A glutamate on a short loop, with an isoleucine beside it and another glutamate close by, is the most distinctive residue of this site on a YlxR domain-containing protein from Actinomycetes. The binder is a nanobody (VHH). All structures here are computed, and each outcome comes from scoring the modelled interface, not from measurement.

Target sequence: MSGRTHARVCPERTCVGCRERAAKSDLLRIVVIEGECVPDDRGTLPGRGAYVHPALVCFDLAVRRRAFPRAFRAQGPLDTAAARRYVEQAAP

Starting nanobody: QLQLVESGGGLVQAGGSLRLSCTASGSTKSMGWFRQGPGKEREFVAYIFLRIGFTYYADSVKGRFTISRDNAKNTLYLQMNSLKSEDTAVYYCAAKAKGQIFTEVWGKGTRVTVSS

Here is the predicted structure of the unmutated complex.
């Protein structure tokens, strides 16, 4: 038996800013390293990831909603400044 | 206490190249370059997250500038190619120390002047 009855599944994740589901390839993965939110645009960094649309409206909404500390189970606030700067520089 | 010392600034003709250096006195987790042109607000240039080597750039310098790090020398570099008059600025190194939260340390800056 060839074993396959399904088409290839495209992974989806929820944007932690706007809370809409999207293809994983359309979202920016964020990880935490040494108390800093770090963009993981290649998806290769170890650890827990949070996903957000690469747009300031979604990134700032995630910050306002405290989505990153919650996603990473952080005991305190996280430094988002460098990651925000990255999102700002990403060309639509 | 973390201290940063920039060097490598100077006068260069448009189209030329220059390499800036920033030596850190202690352990850092991320570092970057910023600049302030005459009569302008300070603006972002390039950044690196040191443990993983992830880098990114302001659109105005992408493809012309390269940020890099020599871990053995605890030194951050900015290679600036194809320089334009609008790149004239004081260039500042900034870093976040390991073991600190929200604390960013700045160097005193190094002046770059691009003549036409």
């Amino acid at each position: 038996m060839s074993g396959r009855t399904h088409a290839r599944v495209c992974p989806e994740r929820t944007c932690v800013g706007c809370r809409e589901r999207a293809a994983k390839s359309d979202l920016l993965r964020i990880v935490v390293i040494e108390g800093e939110c770090v963009p993981d645009d290649r998806g290769t960094l170890p650890g827990r990831g949070a996903y957000v649309h690469p747009a300031l409206v979604c990134f700032d909404l995630a910050v306002r909603r405290r989505a990153f500390p919650r996603a990473f189970r952080a005991q305190g606030p996280l430094d988002t400044a460098a990651a925000r700067r990255y999102v700002e520089q990403a060309a639509p | 206490q973390l201290q940063l010392v920039e060097s490598g600034g100077g006068l260069v003709q448009a189209g030329g190249s220059l390499r800036l250096s920033c030596t850190a006195s202690g352990s850092t987790k991320s570092m970057g370059w910023f600049r302030q042109g005459p009569g302008k607000e300070r603006e972002f240039v390039a950044y690196i997250f040191l443990r993983i080597g992830f880098t990114y750039y302001a659109d105005s310098v992408k493809g012309r500038f390269t940020i890099s790090r020599d871990n053995a020398k605890n030194t951050l570099y900015l290679q600036m190619n194809s320089l334009k008059s609008e790149d004239t600025a004081v260039y500042y190194c900034a870093a976040k120390a390991k073991g600190q939260i929200f604390t960013e340390v700045w160097g005193k800056g190094t002046r770059v002047t691009v003549s036409s």

Numbering is sequential along each chain, not by an antibody scheme. The site runs from the target's Ile33, Glu34 and Glu36 to Leu45, and includes a loop and helix from Pro77 to Gln89. Each mutation is made in the parent sequence, the best nanobody so far, and judged against it.

## Mutant 1

What happens when F102R exchanges an aromatic ring for a positive charge?

Prediction: The mutant ranks lower. The binder's Phe102 rests on the target's Pro77, Leu78 and Asp79, while the arginine version cannot be placed reliably. Despite its aspartate, this loop seems to prefer a ring.

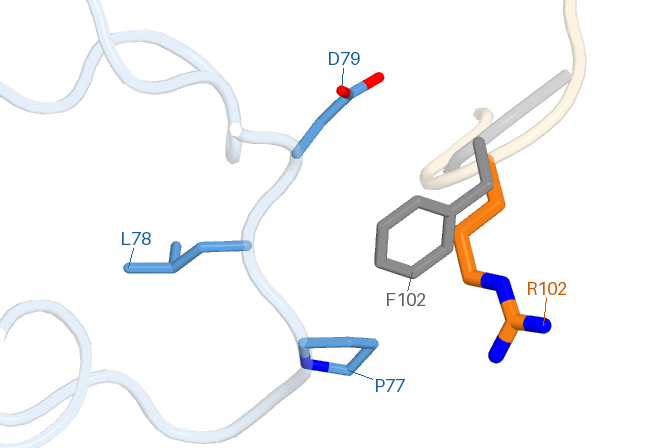
F102R by target Pro77, Leu78 and Asp79, with the old side chain gray, the new one orange and target residues blue. Each close-up shows one of several predicted models, with close polar atoms joined by dashes; the discussion ignores those that don't recur across predictions.

## Mutant 2

How does reversing a charge with K98E affect the design?

Prediction: It scores far below the parent sequence. The binder's Lys98 forms a salt bridge with target Glu34, and with glutamate there, no dependable binding arrangement emerges. Repulsion between like charges is a likely cause.

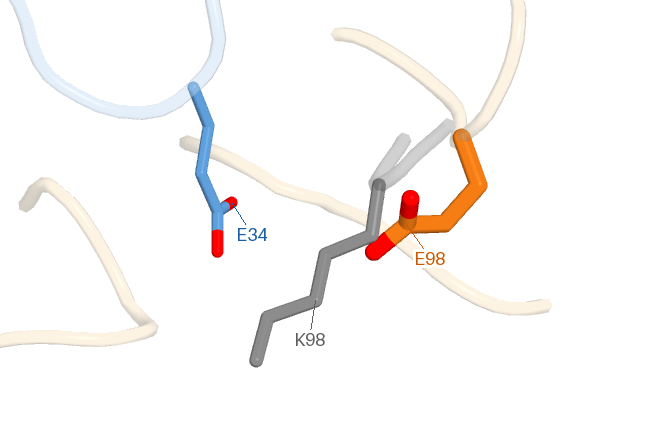
K98E beside target Glu34.

## Mutant 3

What does K98R, a swap of one basic residue for another, do?

Prediction: A far stronger binder is expected. Arg98 keeps the salt bridge to target Glu34 and also packs against it, although binder Lys96 stops packing on target Asp79. Arginine's broad, flat guanidinium group probably covers the glutamate better than lysine's amine. K98R is carried forward.

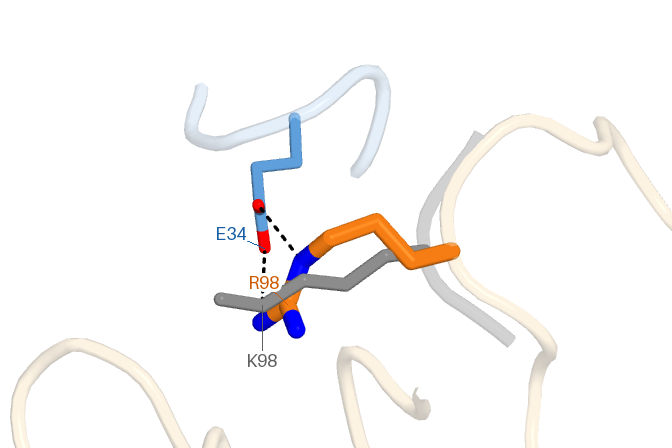
K98R beside target Glu34.

## Mutant 4

Where does R51A, which trims a long side chain to a methyl group, rank?

Prediction: It ranks about level, and the parent sequence stays. The binder's Arg51 lies against target Ile33, whereas alanine only grazes Ile33 and neighbouring Glu34. That packing apparently contributes little.

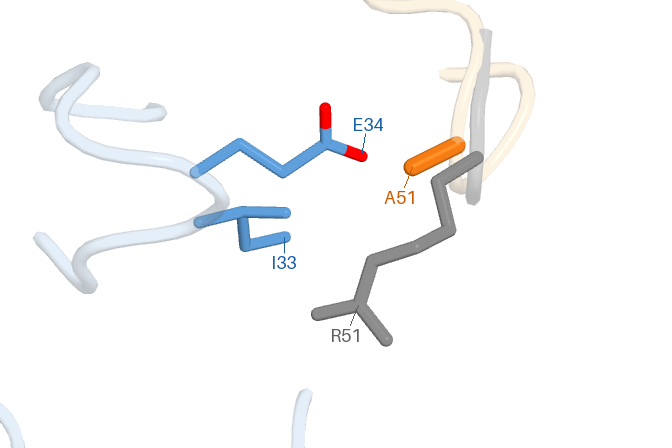
R51A near target Ile33 and Glu34.

## Mutant 5

What follows when A97P puts proline beside the binder's Arg98?

Prediction: The mutant scores above the parent sequence. Neither alanine nor proline touches the target consistently, but binder Lys96 gains a salt bridge to target Glu36. Proline restricts the backbone and may hold the binding loop in a useful shape. A97P is kept alongside K98R.

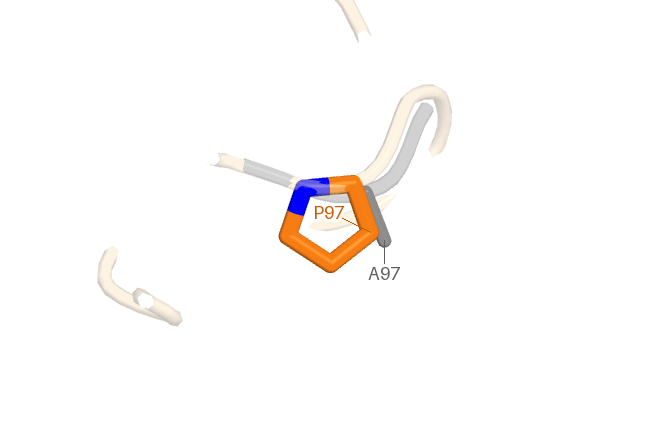
A97P, with no target residue close enough to draw.

## Mutant 6

How does Y56W, with its larger ring system, compare?

Prediction: It ranks far lower. The binder's Tyr56 hydrogen-bonds to the backbone of target Ala82 and leans on Arg85 and Tyr86 in the same helix. Tryptophan keeps the packing but loses the bond, suggesting that the tyrosine hydroxyl matters. Elsewhere, binder Glu104 gains a salt bridge to target Arg85, while binder Arg51 loses one to target Glu34.

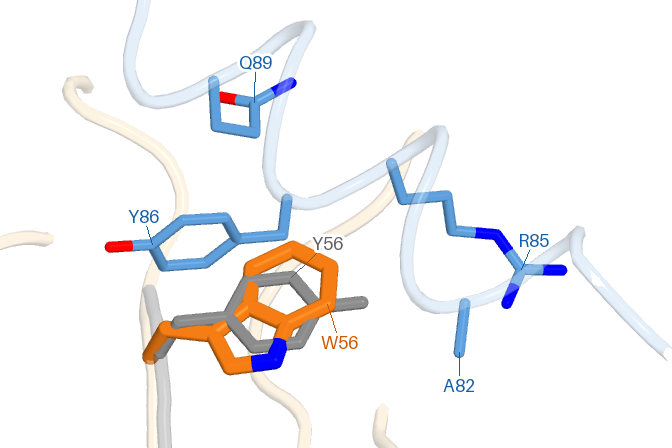
Y56W against target Ala82, Arg85, Tyr86 and Gln89.

## Mutant 7

What is the effect of F49I, which replaces a ring with a branched hydrophobic chain?

Prediction: It is expected to hurt badly. The binder's Phe49 sits among target Glu36, Val38, Pro39 and Ala82, spanning strand and helix. The isoleucine mutant yields no trustworthy model of the complex, so hydrophobicity alone seems insufficient.

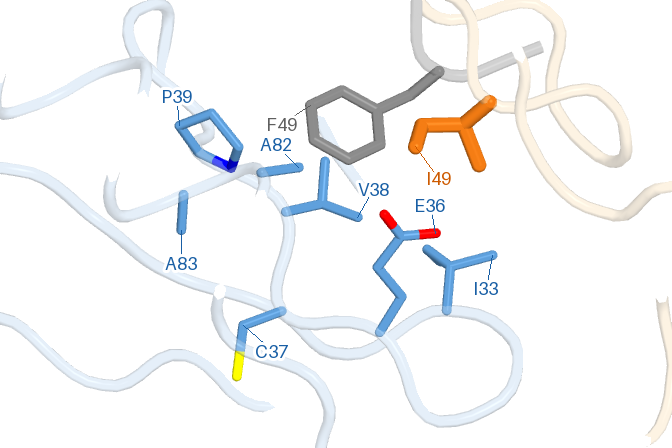
F49I among target residues including Glu36, Val38, Pro39 and Ala82.

## Mutant 8

How does the design respond when I52V removes a single carbon?

Prediction: It ranks higher. The binder's Ile52 touches target Ile33, Val38 and Leu45, and valine retains Ile33 and Leu45. The smaller residue may fit this hydrophobic patch more easily, though the contacts alone do not explain the gain. I52V joins K98R and A97P in the parent sequence.

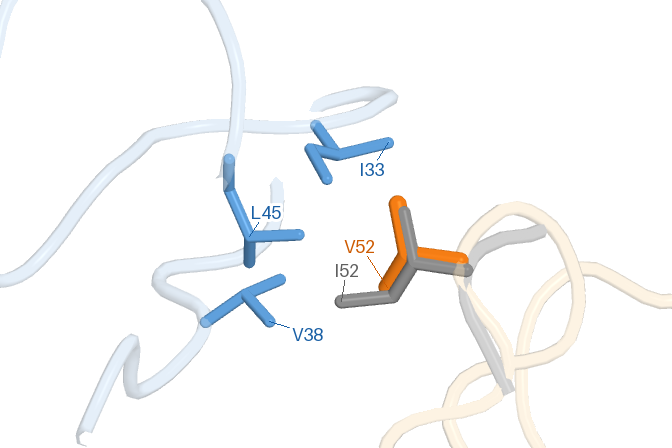
I52V by target Ile33, Val38 and Leu45.

## Mutant 9

What comes of R98P, which places a proline directly after the binder's Pro97?

Prediction: The result is expected to be a much weaker binder. Arginine's salt bridge and packing with target Glu34 disappear, and binder Lys29 stops packing on target Glu36. Together with the lysine and glutamate variants, this points to a need for positive charge and reach.

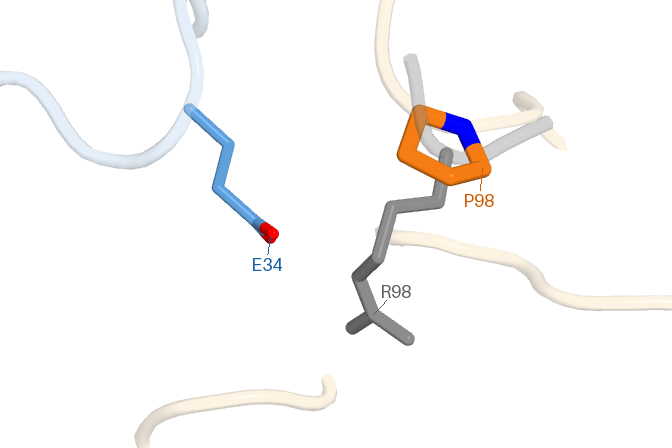
R98P beside target Glu34.

## Mutant 10

What happens when S30G removes a small polar side chain?

Prediction: The mutant scores far below the parent sequence. The binder's Ser30 hydrogen-bonds to target Glu36, while glycine makes no lasting contact. Binder Lys29 also loses its packing on Glu36, and binder Tyr56 its hydrogen bond to target Arg85. The missing hydroxyl and a looser backbone may both contribute.

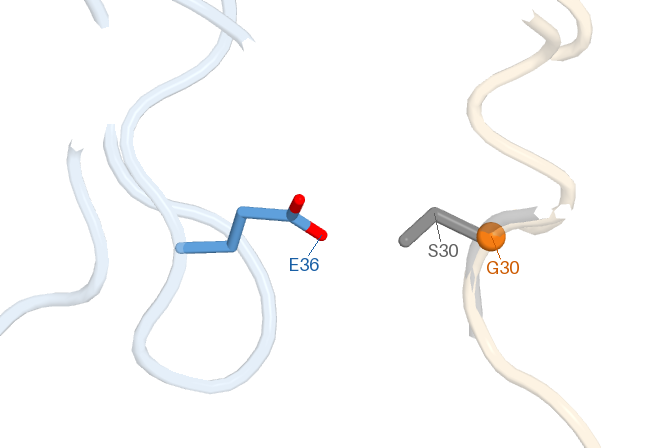
S30G beside target Glu36.

## Mutant 11

How does enlarging an aromatic residue with F54W turn out?

Prediction: It ranks lower. The binder's Phe54 lies on target Pro39, Asp41 and Tyr86. Tryptophan instead meets target Val38, Asp40, Arg42 and Leu45 and hydrogen-bonds to the Pro39 backbone. Binder Thr55, Tyr56 and Glu104 gain contacts too, but Tyr56 loses its hydrogen bond and packing with target Arg85. The new interactions apparently fail to repay those displaced.

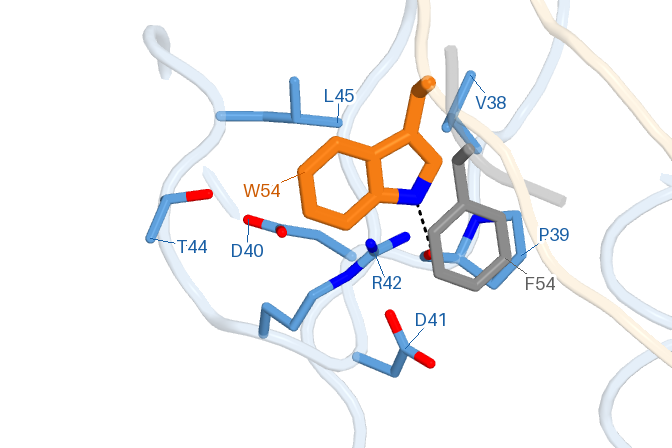
F54W among target residues including Val38, Pro39, Asp40, Arg42 and Leu45.

## Mutant 12

Where does F49S, with a small polar residue in place of the ring, stand?

Prediction: It scores below the parent sequence. Of the target residues under the ring, serine touches only Val38. Binder Tyr47 gains a hydrogen bond to target Glu36, but binder Lys29, Phe54 and Tyr56 all lose interactions. Serine probably leaves the space between strand and helix underfilled.

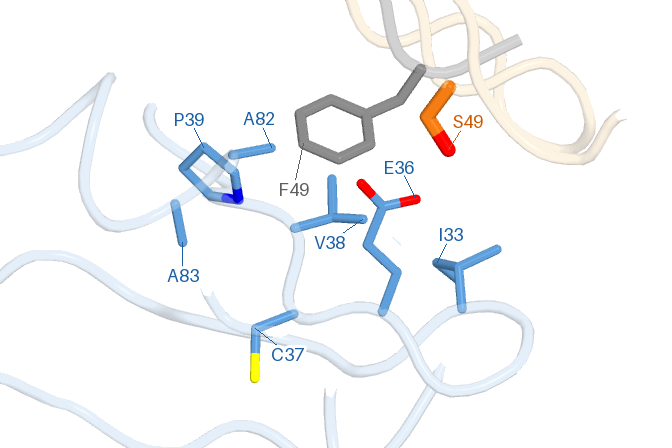
F49S among target residues including Glu36, Val38, Pro39 and Ala82.

## Mutant 13

What does leucine do at the same position, in F49L?

Prediction: Much weaker binding is expected. The mutant has no reliable placement on the target, so its contacts cannot be read. Leucine may be unable to mimic a flat ring against target Glu36, Val38, Pro39 and Ala82.

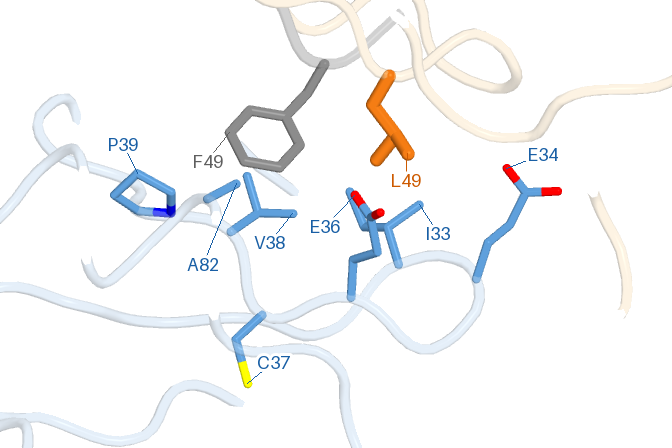
F49L among target residues including Glu36, Val38, Pro39 and Ala82.

## Mutant 14

How does F54L, an aromatic-to-aliphatic change, fare?

Prediction: The mutant ranks far lower. Leucine still touches target Pro39 and Tyr86 but misses Asp41. Binder Lys29 also loses its packing on target Glu36, and binder Tyr56 its hydrogen bond to target Arg85. Since tryptophan also falls short, phenylalanine's particular size and shape seem to matter.

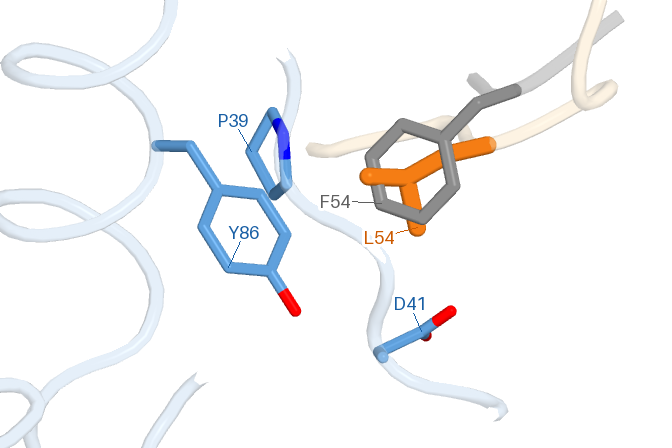
F54L by target Pro39, Asp41 and Tyr86.

## Mutant 15

What does F49I do now that the parent sequence carries Val52?

Prediction: Again it scores far below the parent sequence. Isoleucine contacts target Ile33 and Val38, giving up Glu36, Pro39 and Ala82, and binder Lys29, Phe54 and Tyr56 lose interactions. Binder Tyr47 bonds to target Glu36 as it does in F49S, so that bond cannot explain why serine costs less.

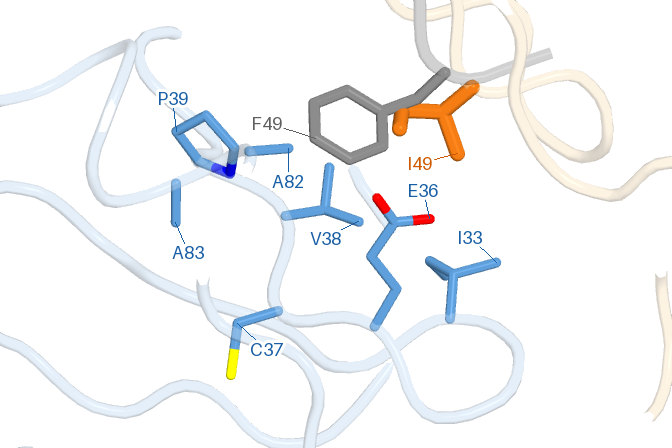
F49I among target residues including Ile33, Glu36, Val38, Pro39 and Ala82.

## Mutant 16

What results when K29L trades a positive charge for a hydrophobic group?

Prediction: The mutation is expected to hurt. The binder's Lys29 lies along target Glu34 and Glu36 and hydrogen-bonds to the Glu34 backbone, while leucine keeps only the Glu34 packing. Binder Ile101 gains contact with target Asp79, but binder Lys96 loses its bridge to Glu36 and binder Arg98 its packing on Glu34. Lysine likely suits this acidic patch better.

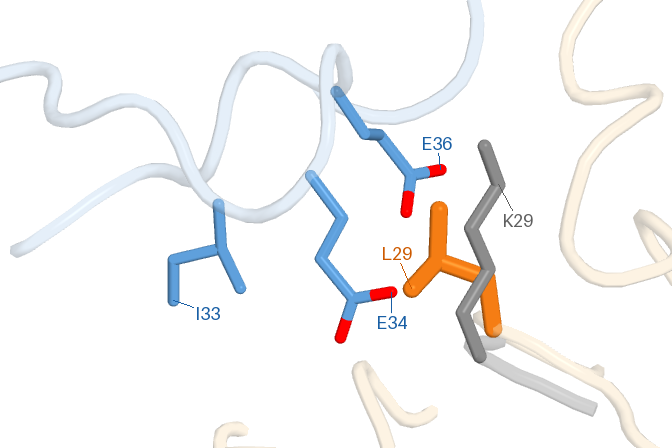
K29L by target Ile33, Glu34 and Glu36.

## Mutant 17

How does moving a side-chain branch with I101L affect the ranking?

Prediction: The ranking is essentially unchanged, and isoleucine stays. The binder's Ile101 touches target Leu78, whereas leucine has no consistent partner. The contact appears to be dispensable.

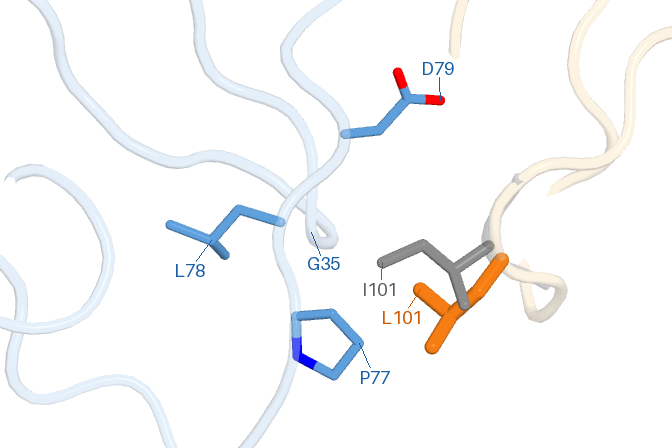
I101L near target Gly35, Pro77, Leu78 and Asp79.

## Mutant 18

What does adding a hydroxyl through F102Y do?

Prediction: The mutant scores about the same and is not carried forward. Tyrosine preserves the packing on target Pro77, Leu78 and Asp79 and hydrogen-bonds to the Leu78 backbone, while binder Ile101 gains contacts on that loop. The new bond may merely offset the cost of taking a hydroxyl out of water.

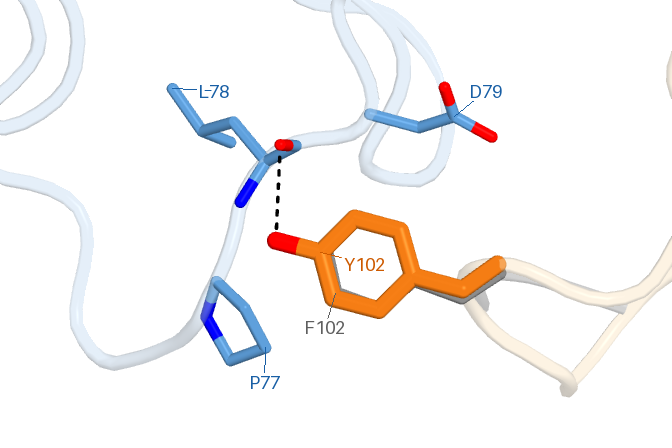
F102Y by target Pro77, Leu78 and Asp79.

## Mutant 19

How does F54N, which introduces a small amide, compare?

Prediction: It ranks far lower, and no convincing bound arrangement is found. Asparagine probably lacks the broad nonpolar face that the binder's Phe54 presents to target Pro39, Asp41 and Tyr86.

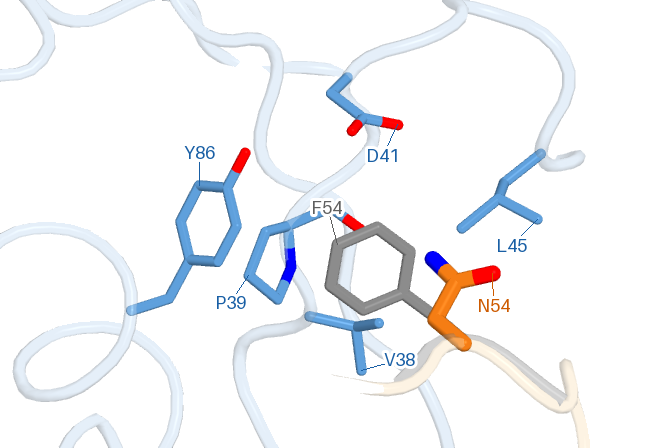
F54N laid onto the parent sequence's pose, near target Val38, Pro39, Asp41, Leu45 and Tyr86.

## What the predictions favor

The best design carries I52V+A97P+K98R. It ranks far higher than the starting nanobody, and its interface is predicted with confidence.

Final nanobody: QLQLVESGGGLVQAGGSLRLSCTASGSTKSMGWFRQGPGKEREFVAYIFLRVGFTYYADSVKGRFTISRDNAKNTLYLQMNSLKSEDTAVYYCAAKPRGQIFTEVWGKGTRVTVSS

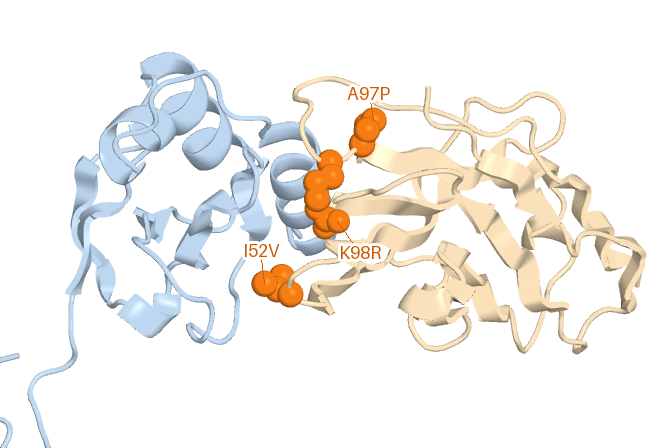
The final complex, with the target pale blue, the binder pale orange and side chains that differ from the start as orange spheres.

Around the target's Glu34 and Glu36, the predictions favor positive charge and hydrogen-bond donors on the binder: arginine at 98, lysine at 29 and serine at 30. Binder Lys96, itself never varied, bridges to target Glu36 and Asp79. Proline is favored at binder position 97, where it seems to act indirectly.

Across the target's strand and helix, they favor specific binder aromatics, Phe49, Phe54 and Tyr56, with valine preferred to isoleucine at 52. Either phenylalanine or tyrosine at binder position 102 suits the target loop from Pro77 to Asp79, and the binder tolerates alanine at 51 and leucine at 101.

The binder changes they disfavor are glutamate or proline at 98, glycine at 30, leucine at 29, loss of the ring at 49, 54 or 102, and tryptophan at 54 or 56. On this surface, matching charge and shape is expected to matter more than adding bulk or contacts.